Replacements in a minibinder against an Htaa domain-containing protein

The target is an Htaa domain-containing protein from Sinomonas sp. R1AF57.

Target sequence: MPEGQHLPAFNAAQVSDRGENGEPLDHRAASPEAPVGLIWGVRASFVTYIRSLSDGSIDLTEGAVMSPEGLIRFRFLGTYEGNGGQWLCFGGGARFLGHGGLLEVPLRNLRVHVVGDGATLYTEQSDGSLFPLGAVALPEPSLTEGTLVWDAAPVALDEAGARFFGSHYRPGTGMDPLWLRLPIGR

Starting binder, 70 residues: NRERLIRRLEFLFDVAEDFIRDFNRFMRRFRRSDDDDDDEDRELLEEFIAFGADLAEQIIKTYKELKRAA

The predicted pose of the binder on its target:
Amino acid sequence: MPEGQHLPAFNAAQVSDRGENGEPLDHRAASPEAPVGLIWGVRASFVTYIRSLSDGSIDLTEGAVMSPEGLIRFRFLGTYEGNGGQWLCFGGGARFLGHGGLLEVPLRNLRVHVVGDGATLYTEQSDGSLFPLGAVALPEPSLTEGTLVWDAAPVALDEAGARFFGSHYRPGTGMDPLWLRLPIGR
Amino acid sequence: NRERLIRRLEFLFDVAEDFIRDFNRFMRRFRRSDDDDDDEDRELLEEFIAFGADLAEQIIKTYKELKRAA
Repeated sequence: MPEGQHLPAFNAAQVSDRGENGEPLDHRAASPEAPVGLIWGVRASFVTYIRSLSDGSIDLTEGAVMSPEGLIRFRFLGTYEGNGGQWLCFGGGARFLGHGGLLEVPLRNLRVHVVGDGATLYTEQSDGSLFPLGAVALPEPSLTEGTLVWDAAPVALDEAGARFFGSHYRPGTGMDPLWLRLPIGR
Repeated sequence: NRERLIRRLEFLFDVAEDFIRDFNRFMRRFRRSDDDDDDEDRELLEEFIAFGADLAEQIIKTYKELKRAA
């Protein structure tokens, strides 16, 4: 069994909203020195669409940051065991708004639930419950200077995730890939 | 019930008006930059088309509900 599939235990005292060296996230999300967290462009065409609307907005909250290219970093909060697998927890929000509020996509406090060799992406809803968005195809992670890295993991919406995006997309729609960068726990 | 559906229909047409304005602005930019990256412009056009279709469906659905509420 590859050693890189071993997930670190959560330690709240080690979590930061700036990453390992204190630098804010830049547009080179694949950089070896990029801060820990989940990095995701959601879907480049969707982000561009929102930016093209006269009333479009992307509201970043709770420490989420966006690069000029539209990559969003959600900070690492830790891991927990539950529901037959391990939860990778990330913090921060990105809310996409347009069309007088008719289009609203509120991403917040993303979770990746890893069960066996499968993974599912969730977003937290306003009532604190988790809503599934779709499947994440986690590649074999690498270990670089105390950081586990999943590089460019494909994301595909399921039926619920497609509805979450306001019926713009169909189930199975490929989103932008995401990156996970987790510190090695003890 | 009925009044809420009428207000929703009015809202959806307000959205349609703004949507058409945004789309026309996109098309003017699109026509001005003949040598732009066609893939990015095509993907953006597809986003406009997808929302337009969804908006039309919502208008039709609301009207059908209004007819049944009469």

All structures and binding changes here come from a computational model that judges predicted interfaces, and none is measured.

If R8->A were made in the binder's first helix, would binding suffer? Prediction: yes, it would. R8 only grazes the target's L102, and alanine makes no lasting contact at all. The long arginine may help cover that leucine, though so faint a contact hardly explains the loss. The starting binder remains our working design.

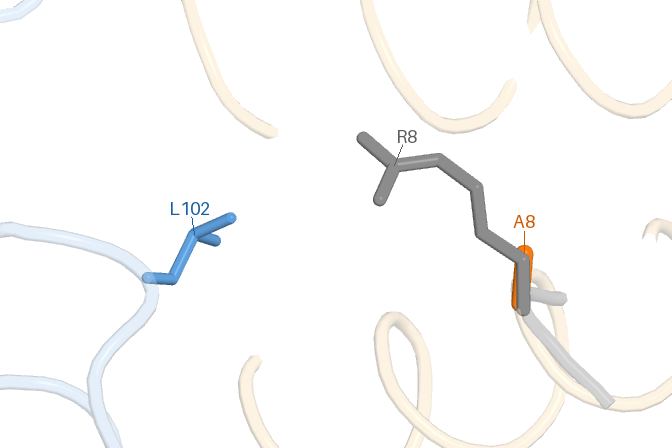
R8->A near the target's L102, with the old side chain in gray, the new one in orange and target residues in blue. Dashes in these pictures mark polar contacts in a single prediction; the discussion ignores those that don't recur across predictions.

Does R25->H, farther along that helix, give better affinity than the working design has? Prediction: no, about equal affinity. R25 donates a hydrogen bond to the backbone of the target's S52, and the shorter histidine loses touch with the target. The bond seems to be worth little, perhaps because water can serve the same backbone just as well. We keep R25.

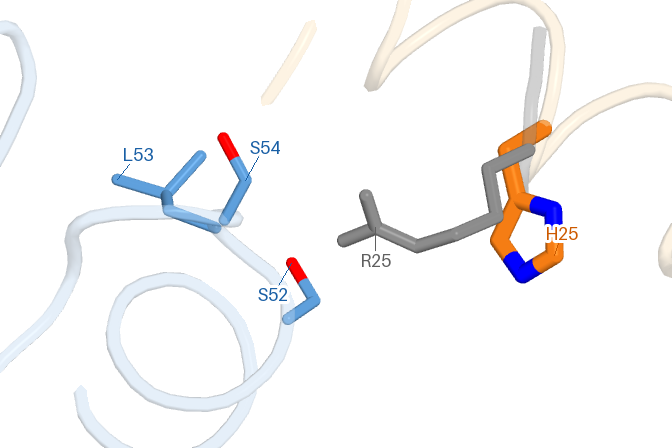
R25->H beside the target's S52, L53 and S54.

Suppose we need a binder at least as good as the working design. Does the F19->V mutant clear that bar? Prediction: no, it falls short. Both side chains rest against the target's H99, so the partner is unchanged. A broad aromatic ring probably covers the histidine better than a small, branched valine, and may also support the binder's own fold. F19 stays.

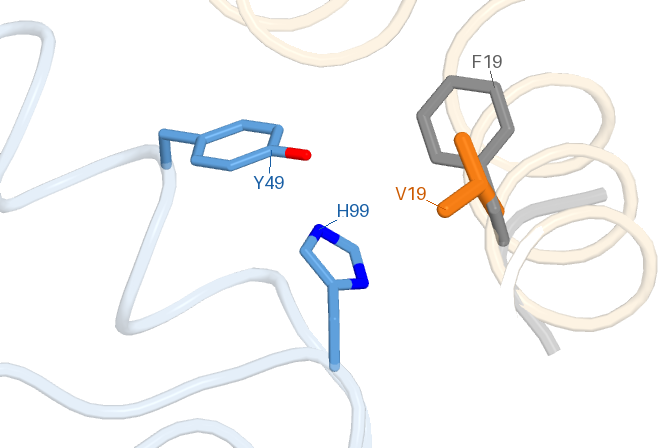
F19->V with the target's Y49 and H99.

Would D54->W, in the binder's second helix, be expected to raise or lower binding? Prediction: raise it, most likely. The aspartate just brushes the target's G166 and S167, whereas tryptophan lies against S167 and L102. The binder's F51 gives up its own contact with L102, but the trade appears worthwhile, presumably because a large ring shelters the leucine as a short, charged side chain cannot. W54 enters the working design.

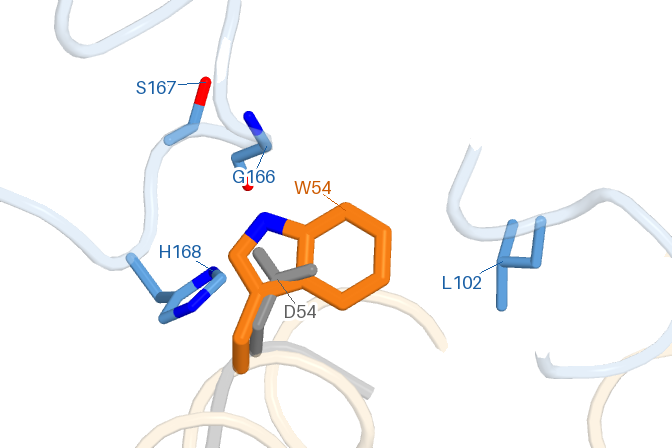
D54->W among the target's L102, G166, S167 and H168.

Is the E47->N mutant, in the same helix, an improvement or a regression? Prediction: neither, it performs on par. E47 forms a salt bridge with the target's R43, hydrogen-bonds to S45, Y169 and the F46 backbone, and leans on Y49. Asparagine keeps Y49 and gives up the rest for a hydrogen bond to the target's H168, while several contacts shift elsewhere. The glutamate's network may be worth less than it looks, since charged groups pay a price for leaving water. E47 remains for the next comparison.

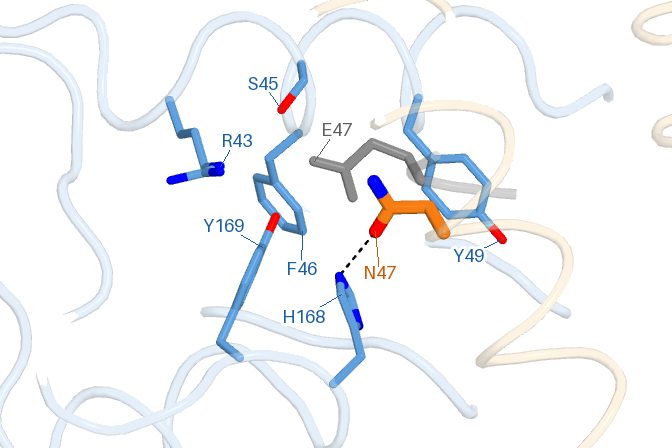
E47->N with the target's R43, S45, F46, Y49, H168 and Y169.

If F51->W were made, one turn along the second helix, would binding suffer? Prediction: no, it would actually improve. In the working design, F51 sits against the target's Y49 and H99. Tryptophan holds both and extends to L103, G166 and H168, and the binder's F48 also picks up the target's S52. The likely lesson is that this largely aromatic and nonpolar hollow has room that phenylalanine leaves unfilled. We carry W51 forward with W54.

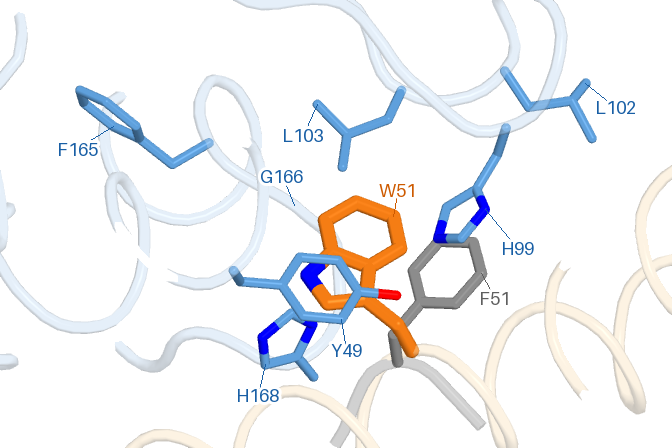
F51->W surrounded by the target's Y49, H99, L102, L103, F165, G166 and H168.

Does E40->I, near the start of the second helix, give better affinity? Prediction: no, about the same. E40 has no persistent partner on the target in this model, and isoleucine merely skims A44 and S45. Nearby, the binder's E43 gains a salt bridge to the target's R43 and a hydrogen bond to S45, while the binder's E47 lets go of that serine. This looks like a reshuffling with little net gain, and we keep E40.

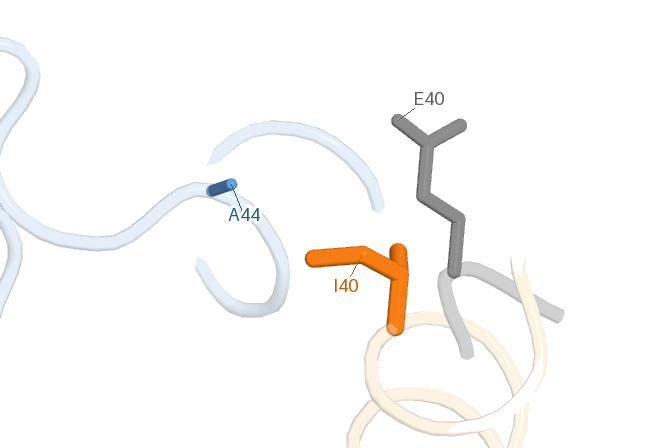
E40->I near the target's A44.

Does the E47->L mutant at least match the working design? Prediction: yes, and it surpasses it. Leucine abandons the glutamate's salt bridge to the target's R43 and its hydrogen bonds to S45, H168 and Y169, keeping only nonpolar contact with Y49 and Y169. Elsewhere, the binder's E40 gains a hydrogen bond to the target's T48, and the binder's D18 and D22 come close to the similarly charged D55 of the target. Why might shedding polar bonds help? Plausibly, the two tyrosine rings suit a hydrocarbon neighbor, which is also cheaper to bury than a charge. L47 joins W51 and W54 in the working design.

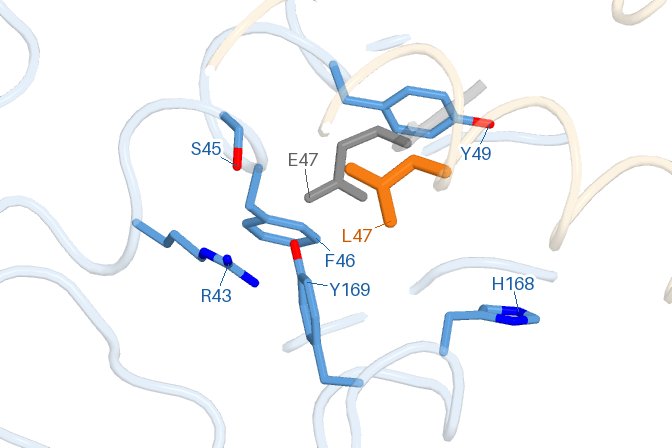
E47->L with the target's R43, S45, F46, Y49, H168 and Y169.

Relative to this working design, would L47->N raise or lower binding? Prediction: lower it, most likely. Asparagine still meets the target's Y49 and forms a hydrogen bond to H168, but it loses Y169, and the binder's W51 and W54 both slip off H168. This agrees with asparagine's earlier tie with glutamate. Asparagine is close to leucine in size and shape, so its polarity is the probable drawback. We keep L47.

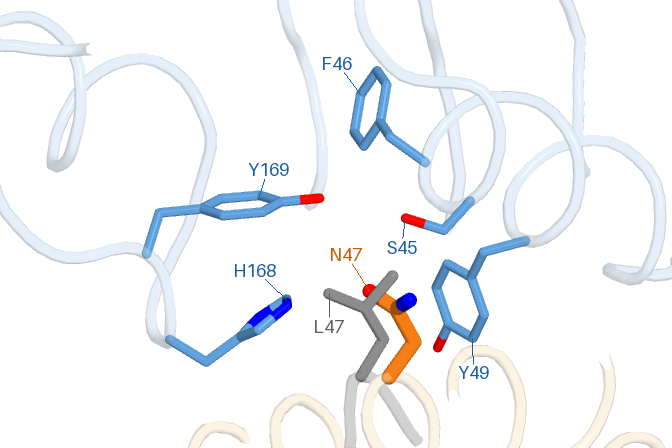
L47->N with the target's S45, F46, Y49, H168 and Y169.

Is the L44->A mutant, also in the second helix, an improvement or a regression? Prediction: neither, it comes out level. L44 rests on the target's T48 and Y49, while alanine only lightly meets these and S45. Its neighbors in the binder gain contacts, however: E40 with the target's A44, L47 with F46, and F48 with S52. The helix may settle around the smaller side chain enough to make up the difference. The working design retains L44.

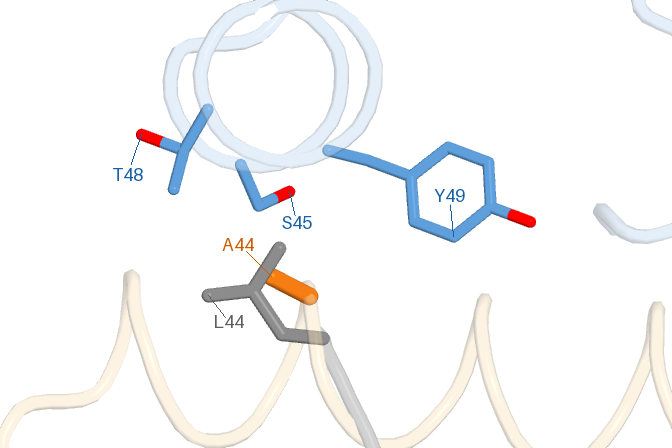
L44->A beside the target's S45, T48 and Y49.

If L47->V were made, would binding suffer? Prediction: yes, it would weaken. Valine keeps the target's Y49 but no longer reaches Y169, and the binder's E40 loses its hydrogen bond to T48. Being nonpolar is apparently not enough here. Valine is shorter than leucine and less comfortable in a helix, and either could count against it. Taken together, the replacements at 47 suggest a need for both hydrophobicity and reach, so L47 stays.

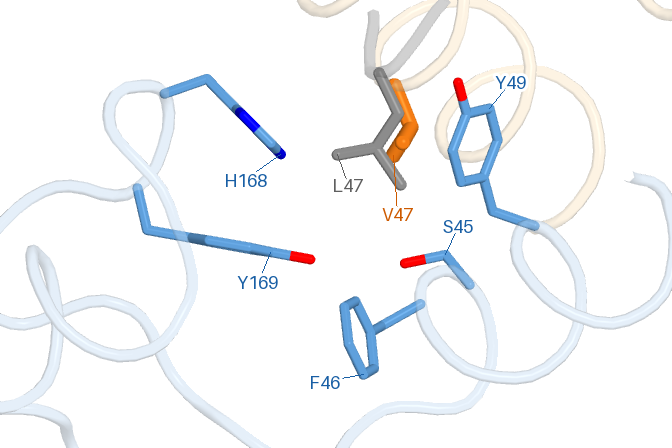
L47->V with the target's S45, F46, Y49, H168 and Y169.

Does D22->W, back in the first helix, give better affinity than the working design has? Prediction: no, far poorer affinity. D22 lies against the target's L53 and S54 and hydrogen-bonds to both the side chain and the backbone of S54. Tryptophan touches the same residues but makes neither bond, and the binder's F48 loses the target's L53. Removing a negative charge from beside the target's D55 does not rescue it. The lost bonds probably matter, although the ring's bulk may also disturb the fit, and this mutant cannot separate the two. We keep D22.

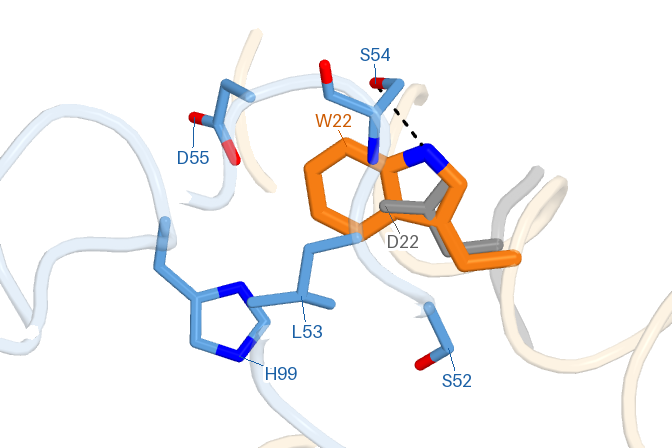
D22->W with the target's S52, L53, S54, D55 and H99.

Now that the working design carries L47, does the E40->I mutant clear the bar? Prediction: yes, it matches the working design. This time E40 does engage the target, touching S45 and T48 and hydrogen-bonding to T48. Isoleucine exchanges that bond for contact with A44 while keeping both neighbors. A second tie suggests that this position accepts either chemistry, and E40 stays.

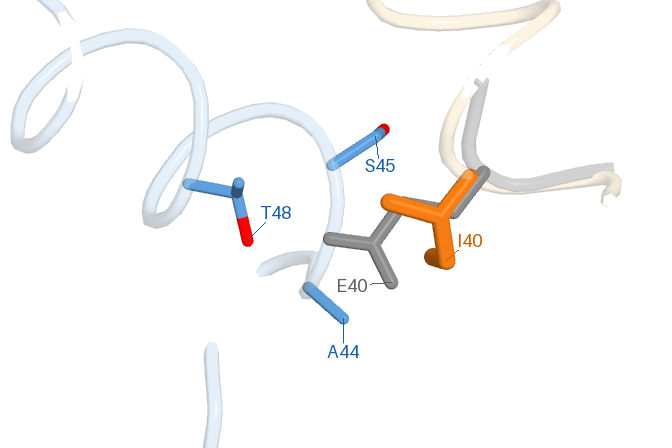
E40->I beside the target's A44, S45 and T48.

Would E57->G, later in the second helix, be expected to raise or lower binding? Prediction: neither, it would likely leave binding unchanged. Neither residue has a stable contact with the target. The binder's W54 loses the target's H168, at no evident cost. Glycine tends to loosen a helix, but no penalty shows in this comparison. We leave E57 in place.

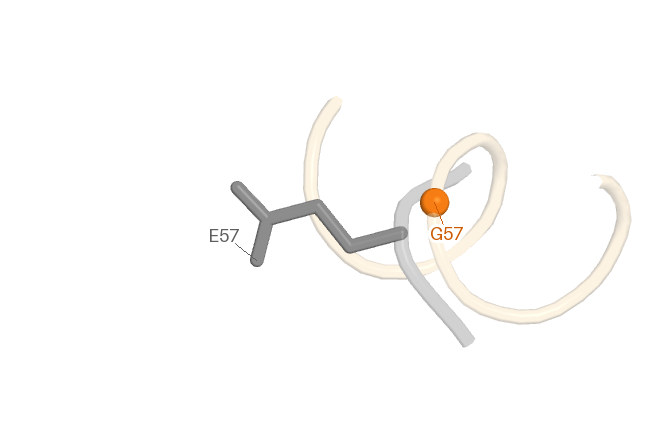
E57->G, with no target residue near enough to be drawn.

Is the D39->E mutant, at the beginning of that helix, an improvement or a regression? Prediction: neither, the two are on par. The replacement keeps the charge and adds one carbon, and both side chains stay clear of the target, so there is presumably little for binding to respond to. D39 remains.

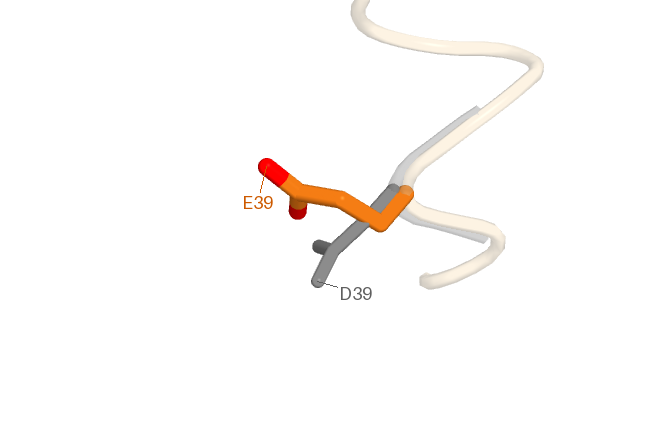
D39->E, with no target residue close enough to appear.

If D38->G were made in the loop between the binder's helices, would binding suffer? Prediction: no, it would hold steady. Neither aspartate nor glycine engages the target here, and loops often accommodate glycine easily. The working design keeps D38.

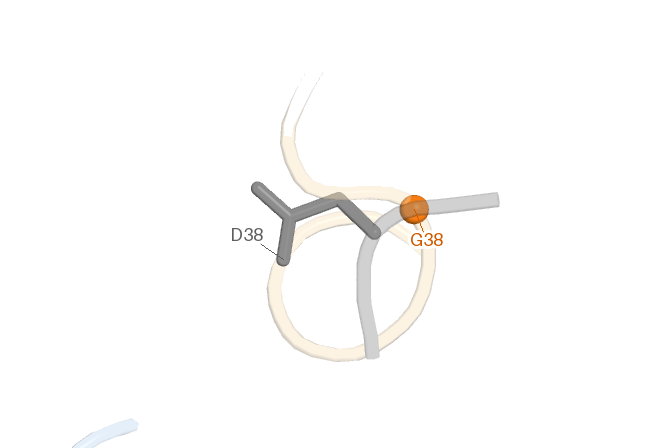
D38->G, with no target residue in range to be shown.

The best design overall therefore carries E47->L, F51->W and D54->W. It is predicted to bind far better than the starting binder, and its interface is modelled with confidence.

Final binder: NRERLIRRLEFLFDVAEDFIRDFNRFMRRFRRSDDDDDDEDRELLELFIAWGAWLAEQIIKTYKELKRAA

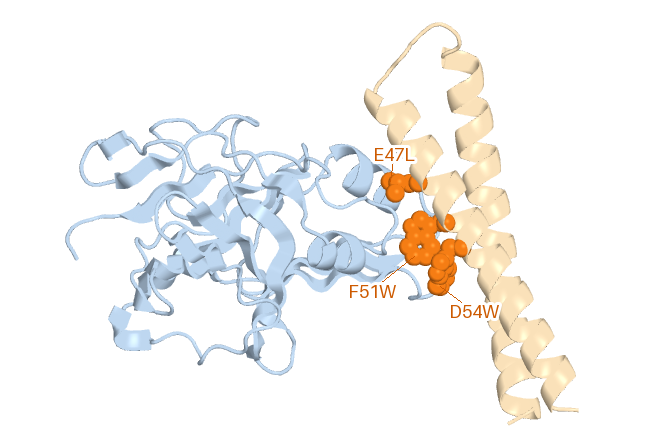
The whole final complex, with the target in pale blue, the binder in pale orange and the side chains that differ from the start as orange spheres.

So what does this target want from a binder? The predictions favor large nonpolar side chains along one face of the second helix. Leucine at 47 reaches the target's Y49 and Y169, tryptophan at 51 fills the space among Y49, H99, L102, L103 and H168, and tryptophan at 54 covers L102 and H168. On the first helix, they favor phenylalanine at 19 against the target's H99, aspartate at 22 bonding to S54 and, for less clear reasons, arginine at 8. The binder's F11, V15, E43, F48 and A50 also line the interface, but are untested.

The predictions argue against a polar or shorter side chain at 47, against trimming 8 or 19, and most strongly against tryptophan at 22, so bulk is no general remedy. Binder positions 25, 38, 39, 40, 44 and 57 tolerate the replacements tried. Polar bonds need judging one at a time: those of the binder's R25, E40 and E47 appear dispensable, while the predictions favor preserving those between its D22 and the target's S54.